The RNA-binding S4 domain-containing protein from Sphingobacteriaceae poses a mixed chemical problem for an antibody. Its site, built largely from helices and loops, sets nonpolar side chains among both acidic and basic ones. A binder must cover this surface while compensating the polar groups for the water they lose.

The target sequence is: MQTFTLKGEFIQMIQLLKVMNWVEHGAMAQWVVEEGLVKYNGEVDLRKRLKVKVGDIVEFDGNKVKII

The starting antibody Fv is: VH: QVQLVESGGGVVRPGRSLRLSCAASGFTFSKSFMNWVRQAPGKGLEWVAYIDDDGSNQYYRDSVKGRFTISRDDSKNTLYLQMNSLRTEDTAVYYCARIYLPSPHKPPTEEEQQVWGLGTTVTVSS VL: DIVMTQSPLSLSVTPGEPASISCRSSQSLRFLEDGYFLDWYLQKPGHSPQLLIYLASYRDSGVPDRFSGSGSGTEYTLKISRVEAEDVGVYYCMQSGQRTFTFGQGTKLEIK

A model of the two together, with the target as the first chain:
Amino acid sequence: MQTFTLKGEFIQMIQLLKVMNWVEHGAMAQWVVEEGLVKYNGEVDLRKRLKVKVGDIVEFDGNKVKII
Amino acid sequence: QVQLVESGGGVVRPGRSLRLSCAASGFTFSKSFMNWVRQAPGKGLEWVAYIDDDGSNQYYRDSVKGRFTISRDDSKNTLYLQMNSLRTEDTAVYYCARIYLPSPHKPPTEEEQQVWGLGTTVTVSS
Amino acid sequence: DIVMTQSPLSLSVTPGEPASISCRSSQSLRFLEDGYFLDWYLQKPGHSPQLLIYLASYRDSGVPDRFSGSGSGTEYTLKISRVEAEDVGVYYCMQSGQRTFTFGQGTKLEIK
């Protein structure tokens, strides 16, 4: 499982997807979230600007990342 | 109403600079993925540049990379294109566009509809 | 950059007859199982472009059902089942599946 070291209080979901290179650009990041293709702590989450924090787990297309 | 209005076009000599502005109204600009698209006289559409909703990433067509800079000021609801080292082949109408990837599975939000400006003309000639 | 190649580059169509425009990409536009980031635009004379079809096959709001899109991978088609006078203009495909976006060359549609 990959890890992402958070440098602030949070990262927005669509920014995390971009930073992880799981999508090509922000419009695509938004699309995959709104299509229900992203899981937040084990559950599908449609909030594209969700504040993801230390301890959270995000999953998309067989990729998983834990925020540390 | 949802609207994009470009300005800052003009006639300049090769090697000079111009800054285009695009004023947005009627929607939440800070949530928008913004683009510049150009069209040379009598020619087809050509994508120029893209900027993410929070400004974190910018992408450019190869022919303008290093010369043009896309930017945004969300406090002024304005998109910019700084065009340096202009060449005659940059002559075009420049459109500001909100280009979005709609979902077919839910009602579209206001932010999920495309919006295009009417364009501003840039002429680069000796 | 992904190169988008349209054919034909111009069409002259009798009103009421069908029209078909193809678009080929130099690389697959497929994203996951079902994402095809290929859009079709119409630019009417003297106007800004307007979206017709997104994700290869979905009509934008307000677009008549005589317009349809299909295709996958590297081959995409826009069809107009019965051309009307208001359909005159230039049609473009565009890909948004990469960091750089690209348009096809355009297909000019005219009425005979």

Numbering runs sequentially along each chain, and antibody residues are marked heavy or light. Each step mutates the parent, the best design so far. All structures and binding effects here are computational predictions, which only experiment could confirm.

## Step 1: Light 32 and 99

Light L32R with light R99G gives a predicted loss. The new arginine keeps the leucine's contacts with target F60 and D61 and adds a salt bridge to D61. Glycine, however, gives up a salt bridge to target E24 and a hydrogen bond to target N21, which may outweigh the new pairing.

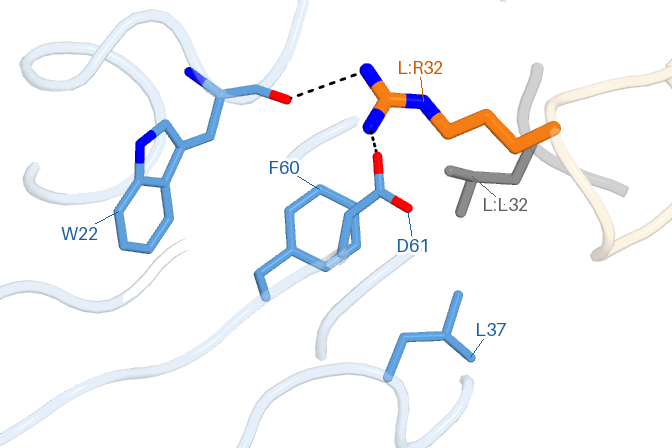
Light L32R near target F60 and D61, with the old side chain gray, the new one orange and target residues blue. These views use one predicted model apiece and draw its polar contacts as dashes; the text goes by what most predictions agree on, which may be fewer bonds.

## Step 2: Heavy 52 and 54

Heavy D52L with heavy D54S ranks far lower. In the parent, both aspartates pair with target K18, while heavy D52 hydrogen bonds to the target G26 backbone and heavy D54 to target Q15. The variant cannot be placed reliably, but removing two charged partners of one lysine is a plausible cause.

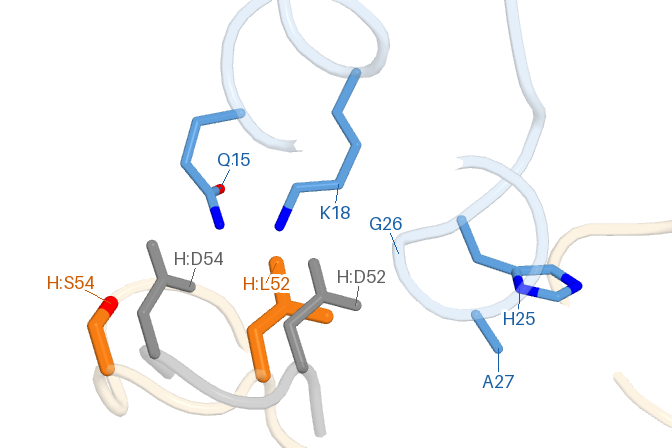
Heavy D52L and D54S, laid onto the parent's pose, near target Q15, K18 and G26.

## Step 3: Heavy 54 and 59

Heavy D54H and heavy Y59N together rank lower. Histidine still rests against target Q15 but loses the hydrogen bond to it and the salt bridge to target K18. Asparagine forfeits only marginal contacts with target E24 and H25. Heavy D52 and S56 also lose contacts with K18, suggesting a wider disturbance around that lysine.

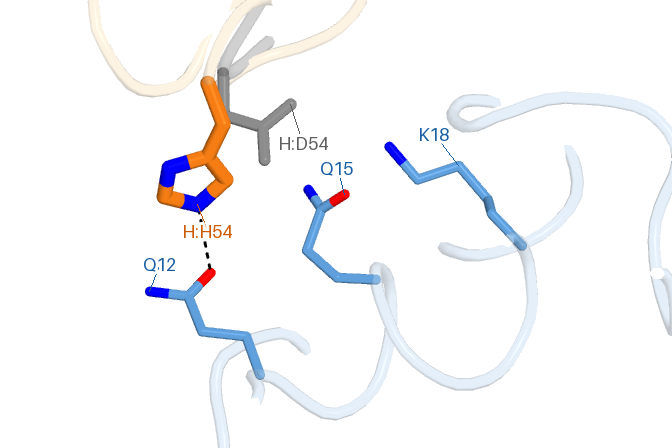
Heavy D54H beside target Q12, Q15 and K18.

## Step 4: Heavy 103 and 106

Heavy S103I with heavy K106H leaves the ranking about unchanged, and the parent stays. Isoleucine trades a hydrogen bond to target E35 for packing against target A27 and W31. Histidine replaces the salt bridge to target E34 with a hydrogen bond. Elsewhere, heavy K31 loses contact with target R49, and the exchanges appear to balance.

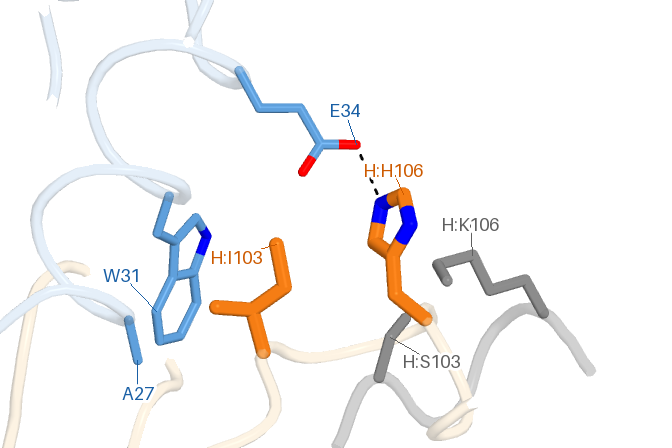
Heavy S103I and K106H near target A27, W31 and E34, with the parent laid onto the new pose.

## Step 5: Heavy 54 and light 99

Combining heavy D54H with light R99N brings a large predicted loss. The mutations remove the charges that pair with target K18 and E24, and no dependable binding geometry emerges. Weakening two separate attachment points may explain why this fares worse than the histidine's pairing in step 3.

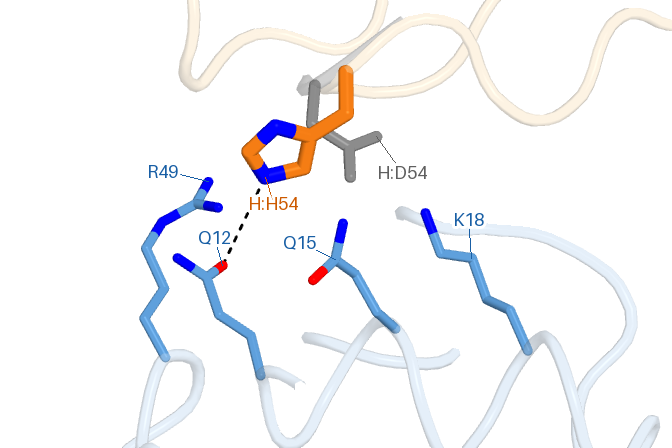
Heavy D54H with target Q12, Q15, K18 and R49.

## Step 6: Heavy 31 and light 97

Heavy K31Q with light G97V yields a predicted gain, and both enter the parent. Glutamine keeps the lysine's packing and backbone hydrogen bond with target R49, while valine, like glycine, only grazes target E24 and M28. The contacts do not explain the gain. Removing a positive charge beside an arginine may help, but neither mutation is tested alone.

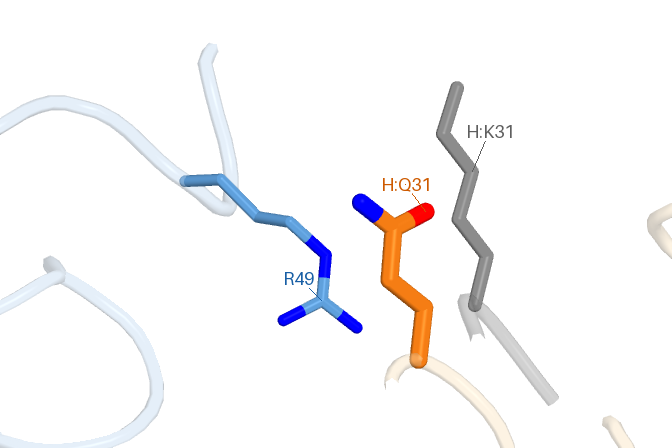
Heavy K31Q beside target R49.

## Step 7: Heavy 57 and 100

Heavy N57S with heavy Y100A ranks higher and becomes the parent. Serine, like asparagine, lies at the fringe of target K18. Alanine abandons the tyrosine's hydrogen bonds to target Q30 and K48, but heavy E111 now forms a salt bridge with K48, and heavy S56 gains a hydrogen bond to target Q15. Removing the bulky ring may let other groups settle more favorably.

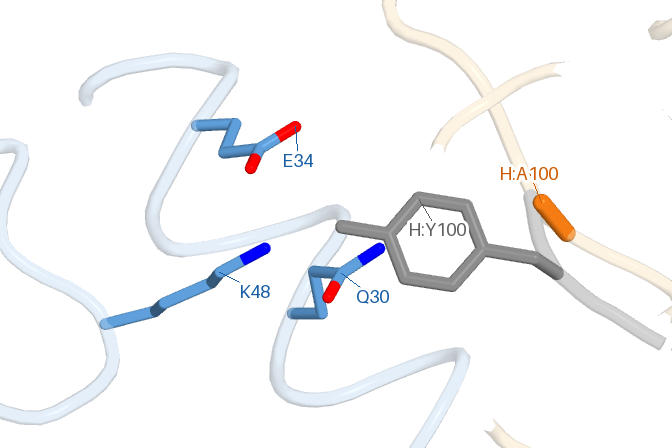
Heavy Y100A near target Q30, E34 and K48.

## Step 8: Heavy 103 and light 101

Heavy S103G and light F101L produce a predicted loss. Glycine drops the hydrogen bond to target E35, and leucine fails to replace the aromatic ring against target H25. Hydrogen bonds from heavy Y50, D52 and S56 also disappear. Since step 4 tolerates losing the same serine, the missing ring or glycine's flexibility is the likelier cause.

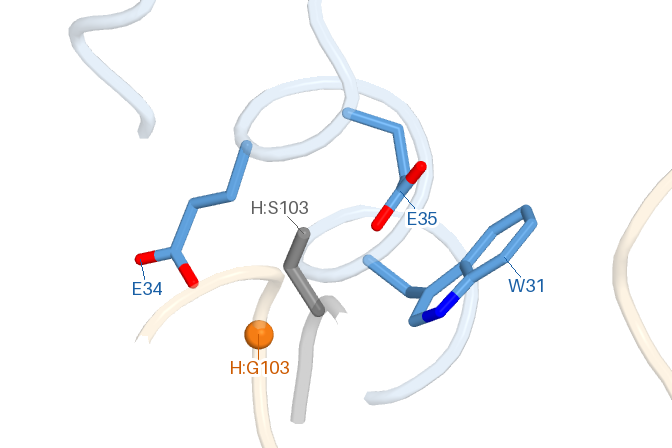
Heavy S103G near target W31, E34 and E35.

## Step 9: Heavy 33 and 105

With heavy F33M and heavy H105Y, the design ranks lower. Methionine retains the phenylalanine's contacts with target G26 and Q30 but misses A27. Tyrosine lies against target E35 without the histidine's hydrogen bond. A flat ring may cover the small glycine and alanine better than a flexible chain, though either mutation could be responsible.

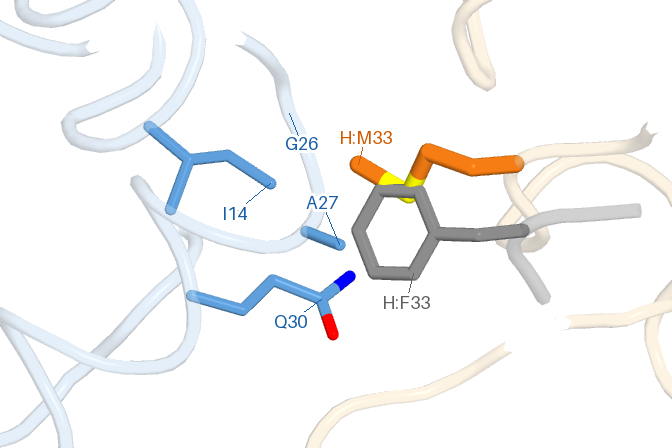
Heavy F33M near target G26, A27 and Q30.

## Step 10: Heavy 31 and 111

Heavy Q31D with heavy E111G is roughly neutral and is not retained. Aspartate exchanges packing against target R49 for a salt bridge, while glycine removes the salt bridge to target K48. One ion pair may simply offset the other.

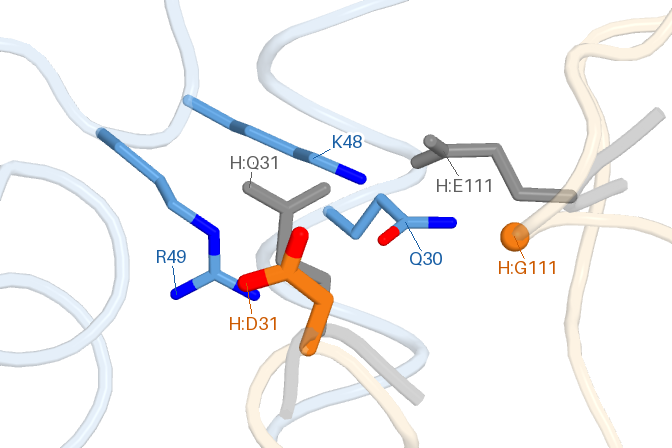
Heavy Q31D and E111G with target Q30, K48 and R49.

## Step 11: Heavy 50 and 101

Heavy Y50T and heavy L101S rank about level with the parent, which remains. Threonine loses the tyrosine's contact with target H25 and its hydrogen bonds to the backbone of target G26 and A27. Serine only brushes target A27 and W31, where leucine sits closely. Small adjustments near target E24 and E35 do not readily explain this tolerance.

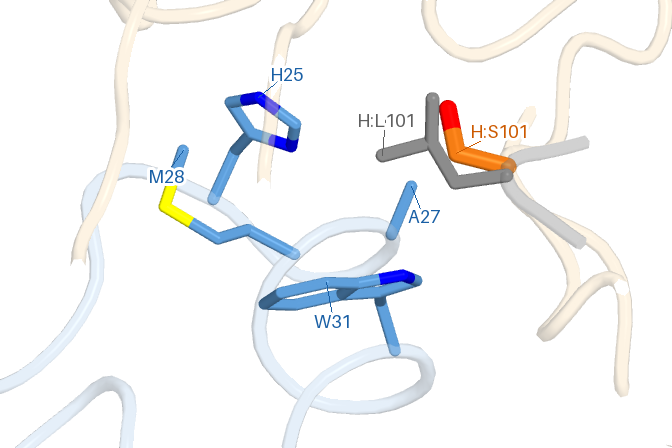
Heavy L101S near target A27, M28 and W31.

## Step 12: Heavy 31 and light 99

Heavy Q31E with light R99K makes little predicted difference, so neither is carried forward here. Glutamate keeps the contacts with target R49 and adds a salt bridge. Lysine preserves the arginine's salt bridge to target E24 but loses the hydrogen bond to its backbone, possibly cancelling a benefit from the glutamate.

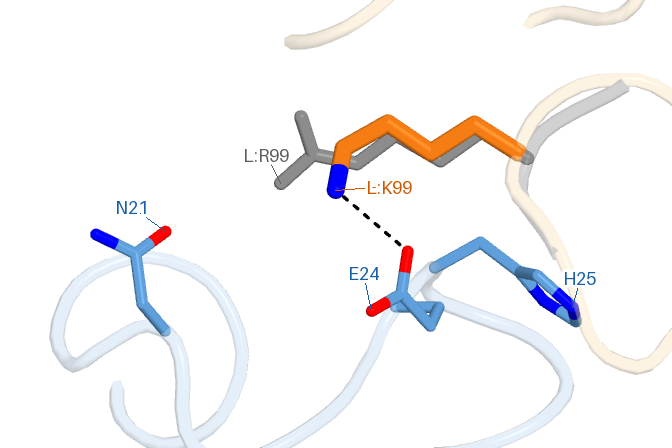
Light R99K near target N21, E24 and H25.

## Step 13: Heavy 50 and 102

Heavy Y50N with heavy P102V leaves the ranking much the same, and the parent is kept. Asparagine loses the tyrosine's contacts with target H25, G26 and A27, while valine's backbone gains a hydrogen bond to target W31. Heavy F33 shifts contact from target Q30 to H25, perhaps partly replacing the lost ring.

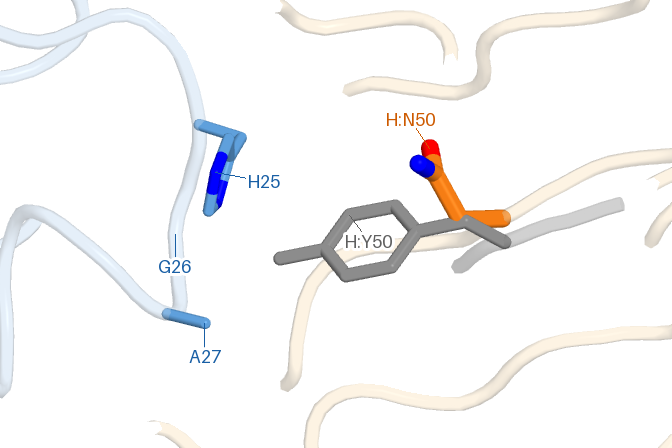
Heavy Y50N beside target H25, G26 and A27.

## Step 14: Heavy 31 and light 35

Heavy Q31E and light G35Y give a predicted gain, and both pass into the parent. Glutamate forms a salt bridge with target R49, though the backbone hydrogen bond is lost. Tyrosine lays a ring against target W31, which glycine scarcely reaches. The neutral result with the same glutamate in step 12 hints that the tyrosine matters, but the accompanying mutation there prevents a clean comparison.

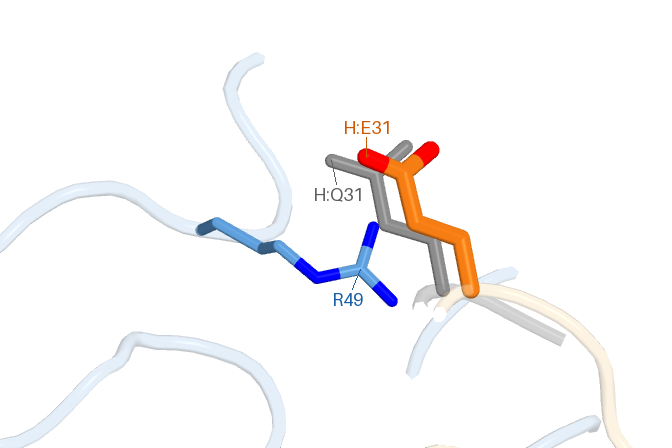
Heavy Q31E beside target R49.

## Step 15: Heavy 105 and 111

Heavy H105T with heavy E111D is about neutral and is set aside. Threonine preserves the histidine's hydrogen bond to target E35. Aspartate makes a salt bridge with target K48, which the glutamate hardly contacts in this parent. That pairing may contribute little, as is common when water competes for the charges.

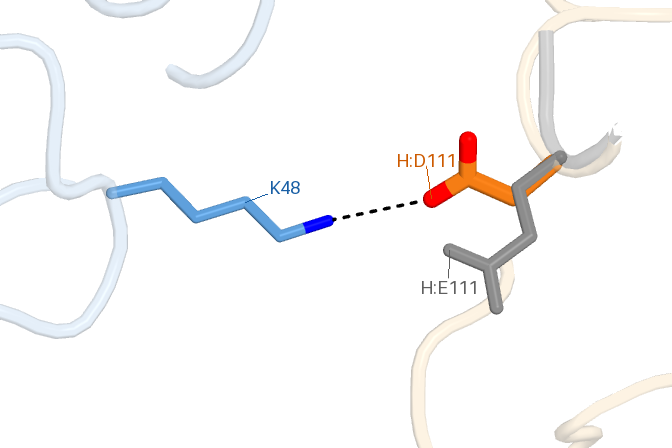
Heavy E111D beside target K48.

## Step 16: Light 32 and 55

Light L32E together with light L55V ranks lower. Glutamate keeps the leucine's contacts with target F60 and D61 but brings a negative charge close to that aspartate. The shorter valine largely withdraws from target W31. Repulsion and poorer packing could both contribute, despite a new hydrogen bond from light Y35 to target E35.

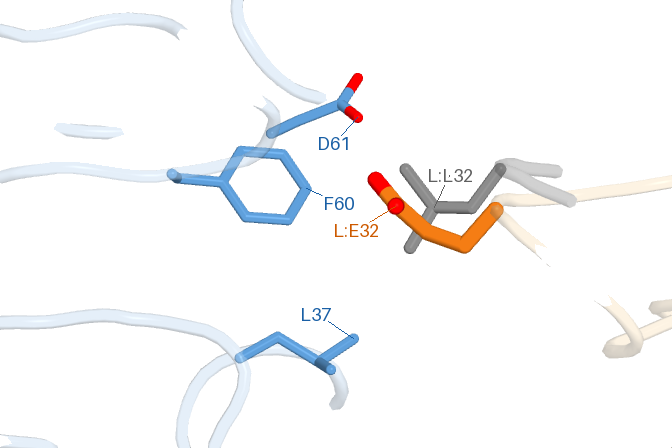
Light L32E near target L37, F60 and D61.

## Step 17: Heavy 59 and 104

Heavy Y59F and heavy P104T bring no clear predicted change, leaving the parent in place. Phenylalanine sits more loosely by target H25 than tyrosine does. Threonine exchanges the proline's packing against target W31 for contact and hydrogen bonding with target E35, apparently an even trade overall.

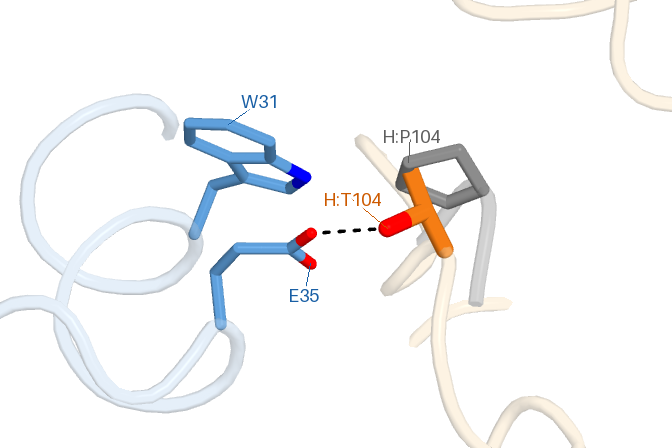
Heavy P104T near target W31 and E35.

## The resulting design

The best design is that of step 14, which ranks far higher than the start. It carries heavy K31E, N57S and Y100A, with light G35Y and G97V.

Its sequence is: VH: QVQLVESGGGVVRPGRSLRLSCAASGFTFSESFMNWVRQAPGKGLEWVAYIDDDGSSQYYRDSVKGRFTISRDDSKNTLYLQMNSLRTEDTAVYYCARIALPSPHKPPTEEEQQVWGLGTTVTVSS VL: DIVMTQSPLSLSVTPGEPASISCRSSQSLRFLEDYYFLDWYLQKPGHSPQLLIYLASYRDSGVPDRFSGSGSGTEYTLKISRVEAEDVGVYYCMQSVQRTFTFGQGTKLEIK

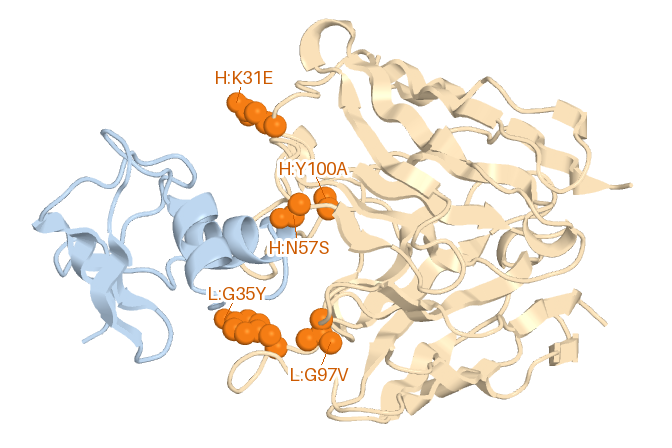
The final complex, with the target pale blue, the binder pale orange and side chains that differ from the start as orange spheres.

## What the target asks of a binder

The predictions favor a nonpolar cover over target M28 and W31, supplied by light F31, Y35, F37 and L55 with heavy L101 and P104. They also favor keeping the aromatic rings of heavy F33 over target G26 and A27, and light F101 against target H25. Because mutations come in pairs, each positional preference is an inference.

Around this cover, complementary charges are preferred: acids at heavy 31 and 53 for target R49, aspartates at heavy 52 and 54 near target K18, and arginine or possibly lysine at light 99 for target E24. Heavy D54 makes no steady contact in the final model, yet every variant replacing it ranks lower. A small residue suits heavy 100, while heavy 50 and much of the heavy 101 to 106 stretch accept some substitutions.

The changes to avoid are stripping the acids near target K18, removing the positive charge at light 99, placing an acid beside target D61, and replacing the rings at heavy 33 or light 101. An added salt bridge does not by itself promise a predicted gain when another contact is surrendered alongside it.